# Reading a Nanobody Interface on the Toxin HicA

The target is the toxin HicA from Campylobacterales, and the binder is a nanobody.

Target sequence: MASKDKLLKRIQNNPKAVSFADLQKLLEYNGFVLDRVKGSHHTFYKGDITFTIPYRKPVKEIYVKIALKFIQGDNQ

Starting nanobody sequence: QVQLVESGGGLVQAGGSLRLSCAASGFISKSNVRYWYRQAPGKEREWVAAILSNRNFEEYADSVKGRFTISRDNAKNTVYLQMNSLKPEDTAVYYCYVNERDDYWGQGTQVTVSA

Computed backbone of the complex, before any changes:
């Protein structure tokens, strides 16, 4: 299992305990680019997808779930 | 520039229902996330619900799950929050929110739930 697949599986298994660094790494592995930072707000984009994740320890679960949805698409 | 306008707030008895609307104008990405937040007096603004513009994804705060439903009408660039089985604890100003490289908040709509 490639290291990015291990990261994805770890995040899927425990979305309430995800560090910002791990979530950023997962997004970047999946073609997202960090576009800007404004205060705690980190804005990522890929194609026509844009969304912002506030820095927090850990990241709020809702933002982890949204990131996973964009990475895995509508079917899963 | 994005502008968000909430409507549909009001006074309702516990157990009642309200439907909030958030109309957006200006450019919003098709894949952007639309949120509802609320702020009760003396408390910090808290997340309530989220919906994706063009994917099947809705999520709710635990305190409202099963009672509130977020939905969208992409043709009208509008997001809704259907609030059922309202409790006095739901009393707050409700805000819609979107991020298009900056934070955009609506003006808020007051929801008051009497016992």
């Amino acid at each position: 299992m490639a290291s990015k697949d291990k990261l994805l599986k770890r995040i899927q298994n425990n979305p309430k305990a995800v560090s910002f660094a791990d979530l950023q790494k997962l997004l970047e592995y999946n073609g997202f680019v960090l576009d800007r930072v404004k205060g705690s707000h980190h804005t990522f984009y890929k194609g026509d997808i844009t969304f912002t994740i506030p820095y927090r320890k850990p990241v709020k679960e809702i933002y982890v779930k949204i990131a996973l949805k964009f990475i895995q698409g509508d079917n899963q | 520039q994005v502008q968000l306008v909430e409507s549909g707030g009001g006074l309702v008895q516990a157990g009642g229902s309200l439907r909030l609307s958030c109309a957006a104008s200006g450019f919003i990405s098709k894949s952007n996330v639309r949120y509802w937040y609320r702020q009760a007096p003396g408390k910090e603004r808290e997340w309530v619900a989220a919906i994706l513009s063009n994917r099947n994804f809705e999520e709710y705060a635990d305190s409202v799950k099963g009672r509130f439903t977020i939905s969208r009408d992409n043709a009208k660039n509008t997001v809704y929050l259907q609030m059922n089985s309202l409790k006095p604890e739901d009393t707050a100003v409700y805000y819609c929110y979107v991020n298009e490289r900056d934070d955009y908040w609506g003006q808020g709509t007051q929801v008051t739930v009497s016992a």

Residues are numbered sequentially along each chain shown, not by an antibody scheme. Structures and outcomes alike are computed: every effect reported here rests on how a structure prediction model rated the interface, and nothing was measured.

## CDR3 and the target's strands

The first mutant carried N99E, a substitution in CDR3 of the nanobody. It ranked worse than the incumbent, which at this point was the starting design. In the incumbent, N99 rested against the target's T52, a strand residue, and hydrogen-bonded to it. E99 left T52 and settled instead against the target's P54 and Y63, with a hydrogen bond to Y63. Elsewhere, the binder's R55 lost its contact with the target's K69. A likely reason is that the new side chain brought a negative charge but found no positively charged partner, whereas the neutral, polar asparagine had suited threonine. N99 was kept.

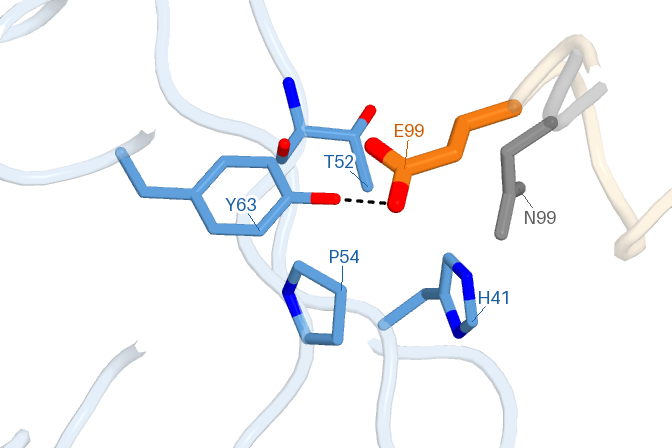
N99E, with target residues H41, T52, P54 and Y63; the old side chain is gray, the new one orange and the target's residues blue. Throughout, dashed lines are the polar contacts of just the one model drawn; only those that persist from model to model count as bonds in the text.

The next mutant paired E58R in CDR2 with D103L in CDR3. It ranked better, and both substitutions were carried forward into a new incumbent. Position 58 had no lasting contact with the target either before or after the change. At position 103, the aspartate had touched the target's H41 and hydrogen-bonded to it; the leucine gave up that bond but still lay against H41. One possible reading is that a nonpolar side chain suits the face of the histidine ring well enough to make up for the lost bond. The two changes were made together, however, so the gain cannot be assigned to either one.

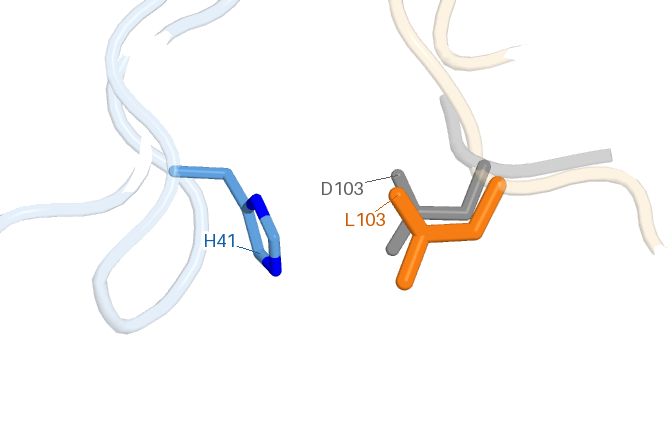
D103L, shown beside the target's H41.

## The tip of CDR2, with CDR3 and CDR1

The mutant R55N/L103T changed CDR2 and CDR3 together, and its modelled interface deteriorated sharply. R55 had been lying against the target's K69 and D74, and N55 kept no lasting contact with either. At position 103, threonine only grazed H41, where leucine had rested on it. The backbone of the binder's N56 also lost its hydrogen bond to K69, although the backbone of E100 gained one to T52. Both new side chains are smaller than the ones they replaced, which probably explains the lost contact, but the pair does not show which loss mattered more. The incumbent kept R55 and L103.

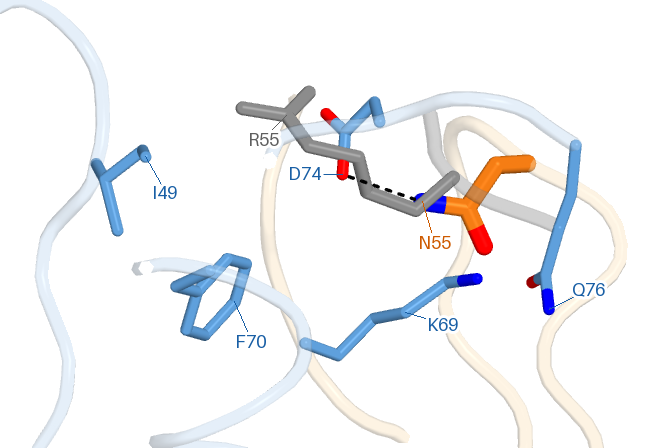
R55N, with target residues I49, K69, F70, D74 and Q76.

Next came Y35L/R55S, which joined a CDR1 substitution to one in CDR2. Computed binding was about the same as the incumbent's, so neither change was adopted. Y35 had lain against the target's Y63 and I66; L35 made only glancing contact with I62 and Y63. S55 likewise just brushed K69 and N75. The N56 backbone bond to K69 disappeared, as did the contact between the binder's F57 and I62. In partial exchange, the N99 side chain hydrogen-bonded to the backbone of T52, and the backbone of E100 also bonded to T52. These gains may have offset the losses, though the contacts alone cannot settle it.

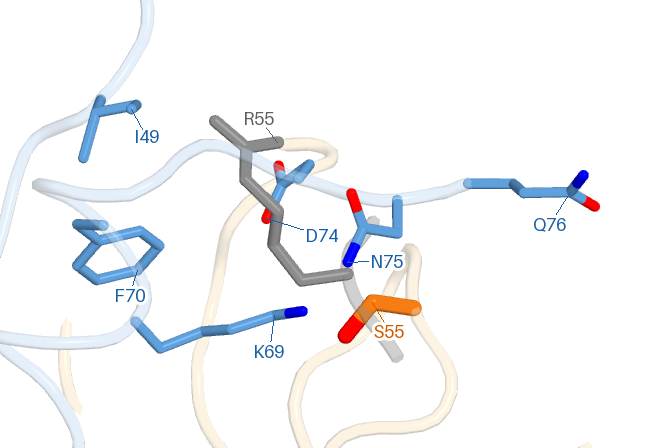
R55S, with target residues I49, K69, F70, D74, N75 and Q76.

## The acidic side of CDR3 and the edge of CDR1

D102G removed a side chain from CDR3, and the mutant ranked worse. In the incumbent, D102 formed salt bridges with two basic strand residues of the target, R36 and K38. Glycine has no side chain, so both were lost. New hydrogen bonds to T52, from the N99 side chain and the E100 backbone, did not rescue the prediction. The simplest inference is that a negative charge is useful opposite this basic pair. D102 stayed.

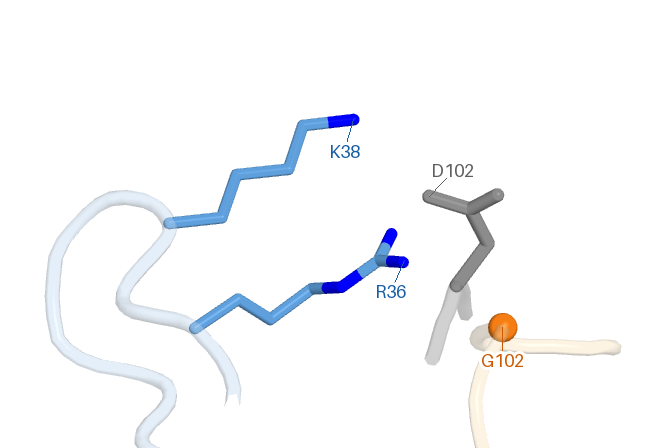
D102G, with target residues R36 and K38.

The mutant S31F placed an aromatic ring in CDR1. It also ranked worse than the incumbent, even though it made more contact. S31 had only skimmed the target's D48, I49 and T50, whereas F31 settled firmly against D48 and I49. R55 gained contact with G73, and N99 and E100 both picked up hydrogen bonds to T52. Nothing in this list explains the decline. Perhaps the ring was simply too large for the place serine occupied, but that is a guess from size alone. Serine was retained.

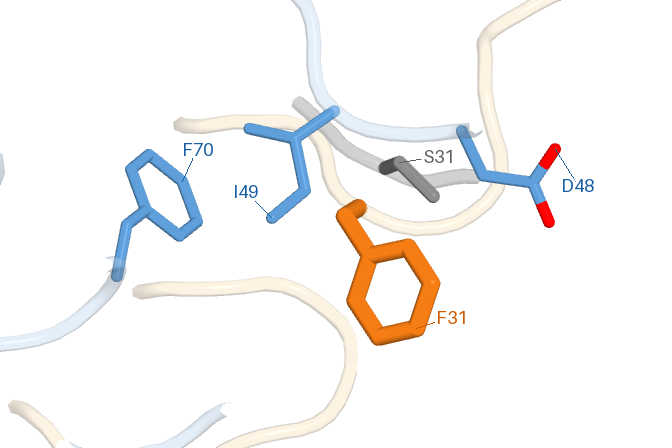
S31F, with target residues D48, I49 and F70.

## Position 55 and its neighbors

With R55L, a charged CDR2 side chain gave way to a nonpolar one. This mutant ranked better and became the incumbent, carrying L55 alongside R58 and L103. Arginine had touched K69 and D74; leucine lay against both and also reached F70 and G73. The N99 side chain now hydrogen-bonded to the backbone of T52, and the E100 backbone bonded to T52 as well. The improvement probably reflects the removal of a positive charge from beside the positively charged K69, together with the nonpolar contact gained on F70. The smaller, polar N55 and S55 had supplied no such contact.

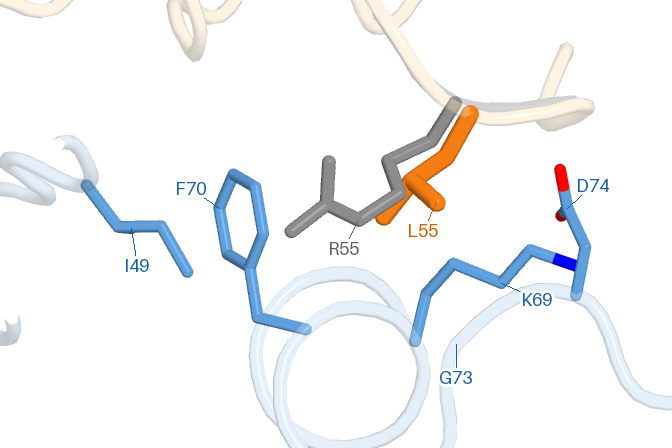
R55L, with target residues I49, K69, F70, G73 and D74.

S31R returned to CDR1, this time with a long, positively charged side chain. The mutant ranked far worse. Serine and arginine both rested on the target's I49, so the local contact hardly distinguished them. The visible damage lay in CDR2, where L55 came away from F70 and G73 and the N56 backbone lost its hydrogen bond to K69. Since phenylalanine had also ranked worse here, a side chain much larger than serine may be poorly accommodated. The incumbent kept S31.

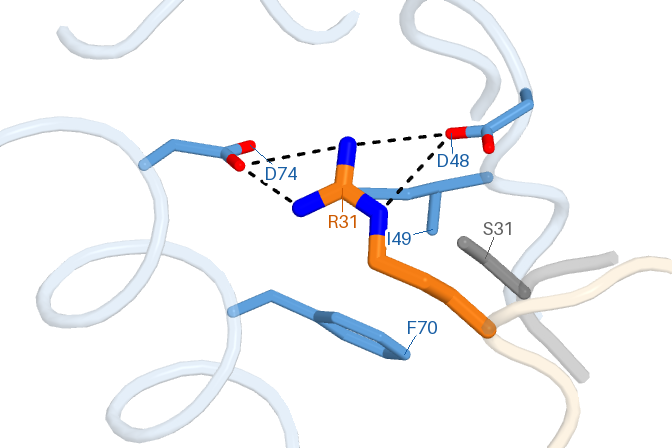
S31R, with target residues D48, I49, F70 and D74.

## Charged positions in CDR3 and CDR2

R101F exchanged a charge for an aromatic ring in CDR3, and the modelled interface came out level with the incumbent's. R101 had formed a salt bridge with the target's D35 while sitting close to R36, a residue of like charge. F101 lost the salt bridge but lay against R36. Losing an attraction and a repulsion together could leave the balance nearly unchanged, which would fit the result. With no clear gain, the substitution was not carried forward.

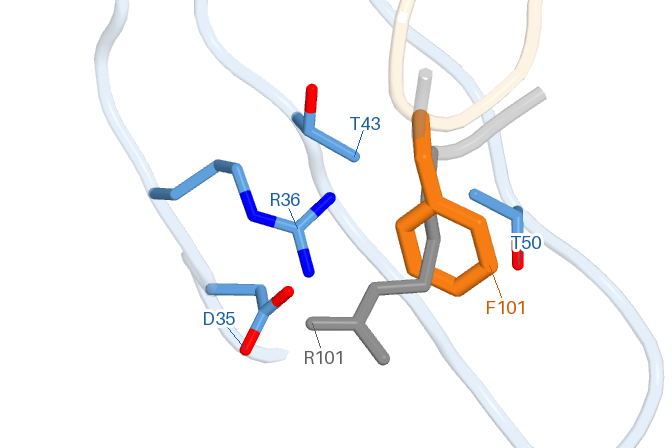
R101F, with target residues D35, R36, T43 and T50.

The CDR2 substitution E59G sent computed binding down. Glutamate had rested against two helix residues of the target, I62 and K65, and had formed a salt bridge with K65. Glycine merely grazed I62. The loss of a negative charge facing a lysine is the likeliest cause, although the missing bulk against I62 may also have contributed. E59 remained in place.

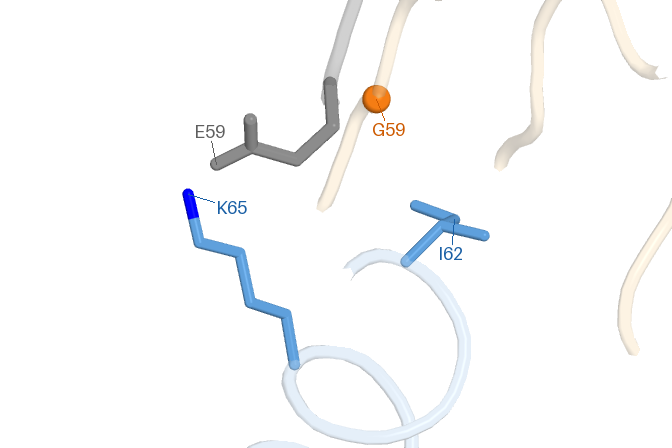
E59G, with target residues I62 and K65.

## The middle of CDR2, with CDR3

N56K/R101H changed one residue in CDR2 and one in CDR3, and the mutant ranked far worse. In the incumbent, the N56 backbone hydrogen-bonded to K69 and D74; K56 had no lasting contact with the target. H101 gave up the salt bridge with D35 and only brushed R36 and K38. Around them, the binder's L52 and L55 both lost contact with K69, and L55 also left G73. A lysine placed near K69 adds like charge, which may have hurt, but this pair alone cannot divide the blame. Both original residues stayed.

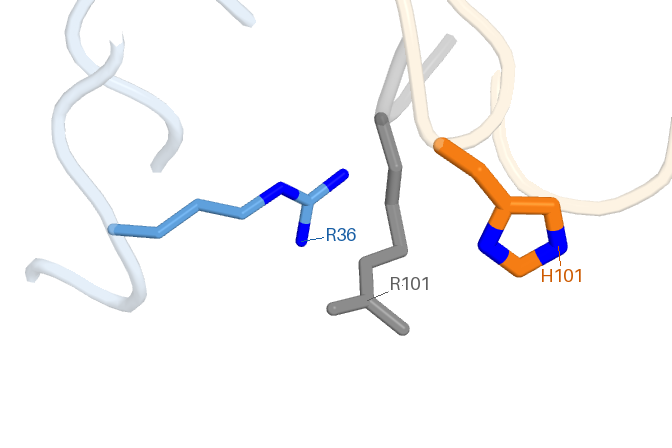
R101H beside the target's R36, with the old binder laid onto the new pose.

F57D put a negative charge in the middle of CDR2. The outcome was a large fall in predicted binding. F57 had touched four helix residues of the target: I62, K65, I66 and K69. D57 kept only K69, with which it formed a salt bridge, and E59 also formed one with K69. Meanwhile, L55 lost F70, and the N56 backbone lost its bonds to K69 and D74. Two new salt bridges therefore failed to compensate, plausibly because a charged side chain is a poor replacement for a nonpolar ring beside I62 and I66. F57 was kept.

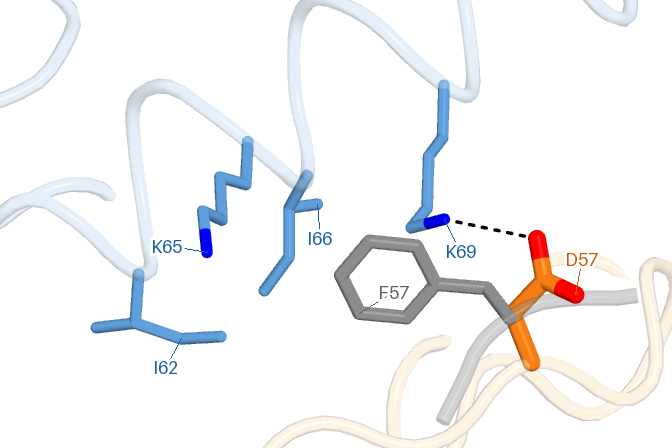
F57D, with target residues I62, K65, I66 and K69.

The mutant F57W/D102Q combined a larger aromatic residue in CDR2 with a neutral one in CDR3. It, too, ranked far worse. W57 held on to I66 and K69 but lost I62 and K65. Q102 barely met R36, with which D102 had formed a salt bridge. L55 pulled away from F70 and G73, and the N56 backbone lost K69. Tryptophan's greater size and glutamine's lack of charge are both reasonable suspects, and nothing here separates them. The incumbent was unchanged.

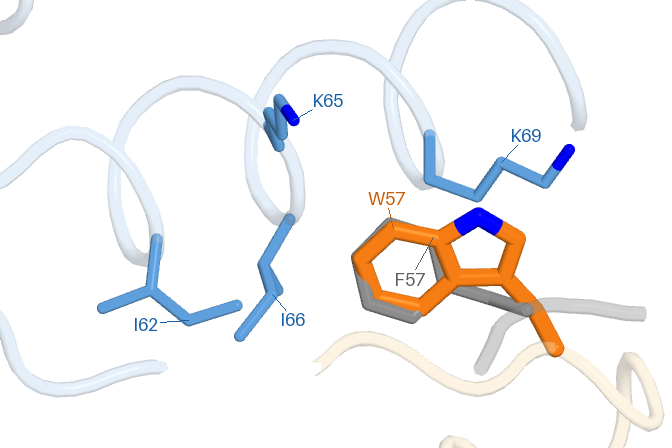
F57W, with target residues I62, K65, I66 and K69.

N56G altered CDR2 on its own, and the modelled interface deteriorated greatly. The bonds at stake, to K69 and D74, came from N56's backbone, which glycine also possesses, yet G56 made neither. Contacts also vanished between the binder's A50 and I62 and between L55 and G73, while N99 exchanged its bond to the T52 backbone for one to T43. The side chain at position 56 therefore seems to matter indirectly, though the contacts do not show how. Asparagine stayed.

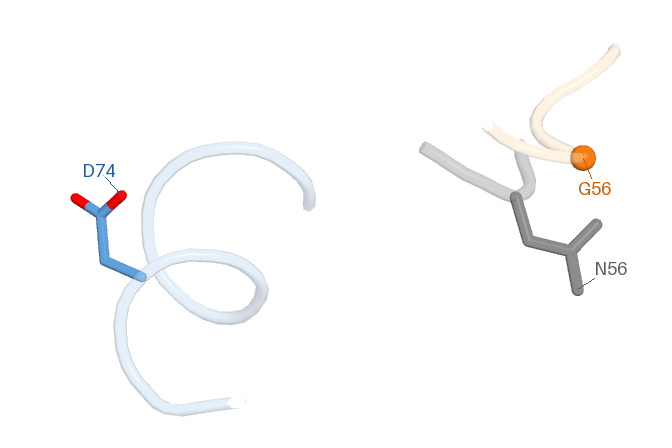
N56G, shown with the target's D74.

N54G/D102G placed glycine in both CDR2 and CDR3, and this mutant ranked far worse. N54 had only grazed D74, and G54 did not touch the target. G102 lost the salt bridge that D102 made with R36. L52 also left K69, and the E100 backbone lost its hydrogen bond to T52. D102G alone had ranked worse against an earlier incumbent, so the missing negative charge probably contributed. How much N54G added is unknown, and neither change was kept.

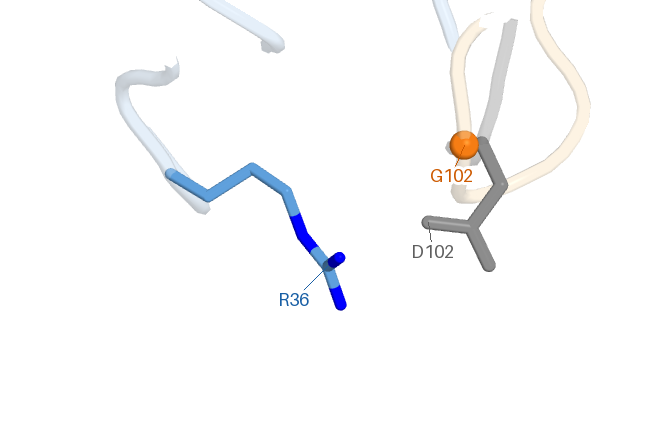
D102G, shown with the target's R36.

L52F/N56F introduced two aromatic rings into CDR2. Computed binding dropped steeply. F52 kept the contacts that L52 had made with K69 and F70 and added I66. F56 made no lasting contact, and the backbone bonds at that position were gone. A50 lost I62, and L55 lost both F70 and G73. Two rings add considerable bulk, which may have disturbed these neighbors. Because N56G had already done badly alone, F56 could account for much of the loss, leaving the effect of F52 unresolved. The incumbent kept L52 and N56.

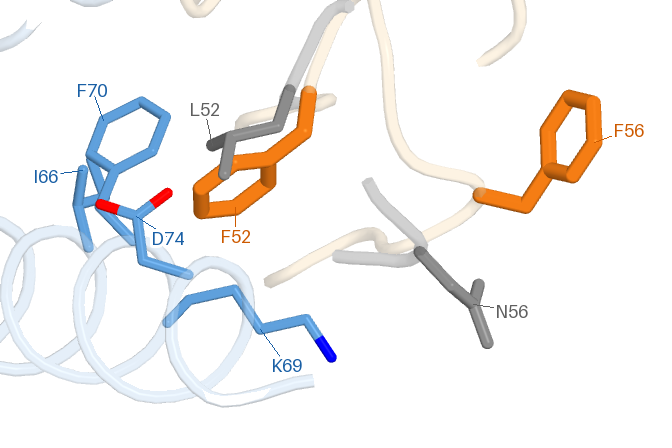
L52F and N56F, with target residues I66, K69, F70 and D74.

L52I exchanged one aliphatic side chain for another of the same size. The mutant ranked better, and I52 joined R58, L103 and L55 in the new incumbent. Both leucine and isoleucine lay against K69 and F70, and the only listed difference was a loss, L55's contact with G73. The contacts thus fail to explain the gain. All that can be said is that nonpolar character was preserved while the side chain's branching changed.

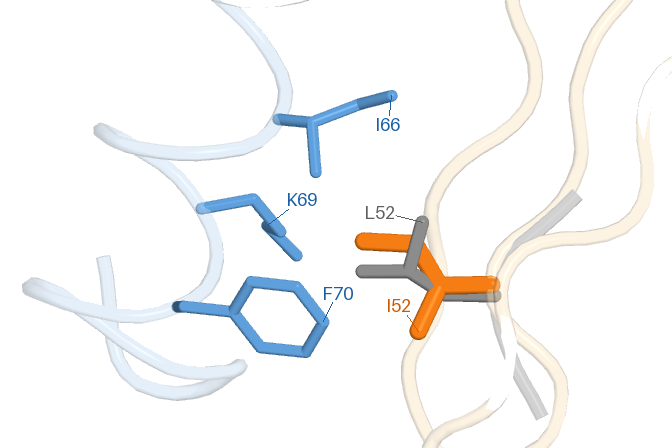
L52I, with target residues I66, K69 and F70.

## CDR1 and CDR2 over the helix

Y35D introduced a negative charge into CDR1, and the mutant ranked worse. Y35 had rested against Y63 and I66 on the target's helix, while D35 of the binder had no lasting contact there. The binder's R101 gained contact with T43, without overall benefit. A charged side chain is probably a poor match for this largely nonpolar spot; the neutral leucine tested earlier, together with R55S, had come out about even. Tyrosine was retained.

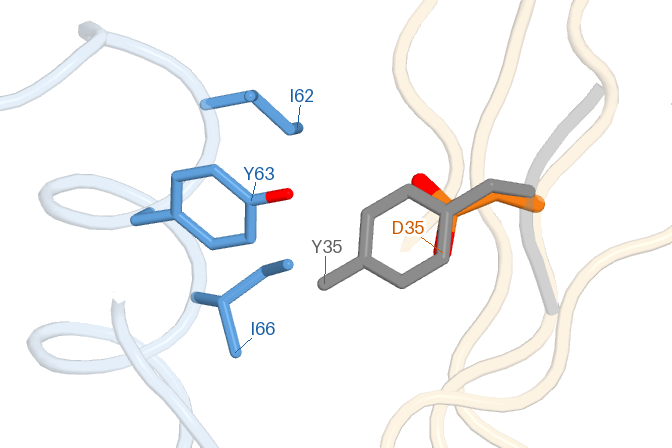
Y35D, with target residues I62, Y63 and I66.

F57Y added a single hydroxyl group to the CDR2 phenylalanine. The mutant nevertheless ranked far worse. Y57 still lay against K65, I66 and K69 but lost I62, and the N56 backbone lost its hydrogen bonds to K69 and D74. The added polarity may be unwelcome next to I62, although so large an effect is not fully explained by the contacts. The incumbent again kept F57.

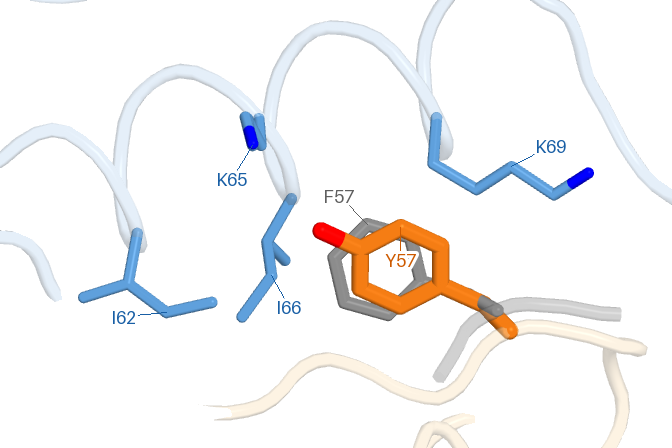
F57Y, with target residues I62, K65, I66 and K69.

## The best design and what the target wants

The overall best design carried L52I, R55L, E58R and D103L, and it ranked far better than the starting nanobody.

Best design sequence: QVQLVESGGGLVQAGGSLRLSCAASGFISKSNVRYWYRQAPGKEREWVAAIISNLNFREYADSVKGRFTISRDNAKNTVYLQMNSLKPEDTAVYYCYVNERDLYWGQGTQVTVSA

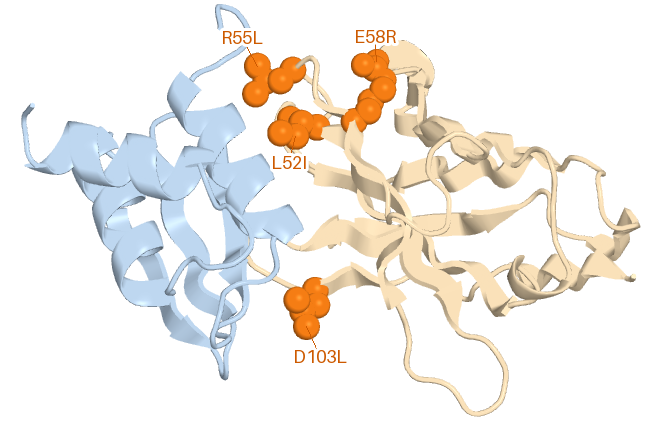
The whole complex, with the target in pale blue, the binder in pale orange and the side chains that differ from the start as orange spheres.

The predictions favor a binder that covers the target's helix with nonpolar side chains and meets its charged residues with opposite charges. CDR2 carries much of this interface. Position 57 calls for phenylalanine, which spans I62, K65, I66 and K69: aspartate and tyrosine each ranked far worse alone, and tryptophan did so alongside D102Q. Position 52 favors an aliphatic side chain against K69 and F70, with isoleucine ahead of leucine; phenylalanine was tested only together with N56F. Position 55 favors leucine over arginine, while the small polar residues tried there lost contact and brought no gain, though always in pairs.

Asparagine is the predicted choice at position 56, where its backbone bonds to K69 and D74. Glycine alone was costly, and lysine and phenylalanine appeared only in poor pairs. In CDR1, position 35 favors tyrosine over aspartate against Y63 and I66, and position 31 favors small serine over phenylalanine or arginine.

Charge needs matching to its partner. Glutamate at 59 faces K65, and aspartate at 102 faces R36; removing either alone lowered the ranking. At 101, arginine pairs with D35, but phenylalanine did about as well, so that salt bridge looks dispensable. Near T52, neutral N99 is preferred to glutamate. Leucine at 103 rests on H41, but its benefit was never separated from that of E58R.

What the predictions advise against is charge or added polarity at position 57, glycine at 56, 59 or 102, and bulk at position 31. They also caution against counting contacts: S31F gained some and ranked worse, while L52I lost one and ranked better.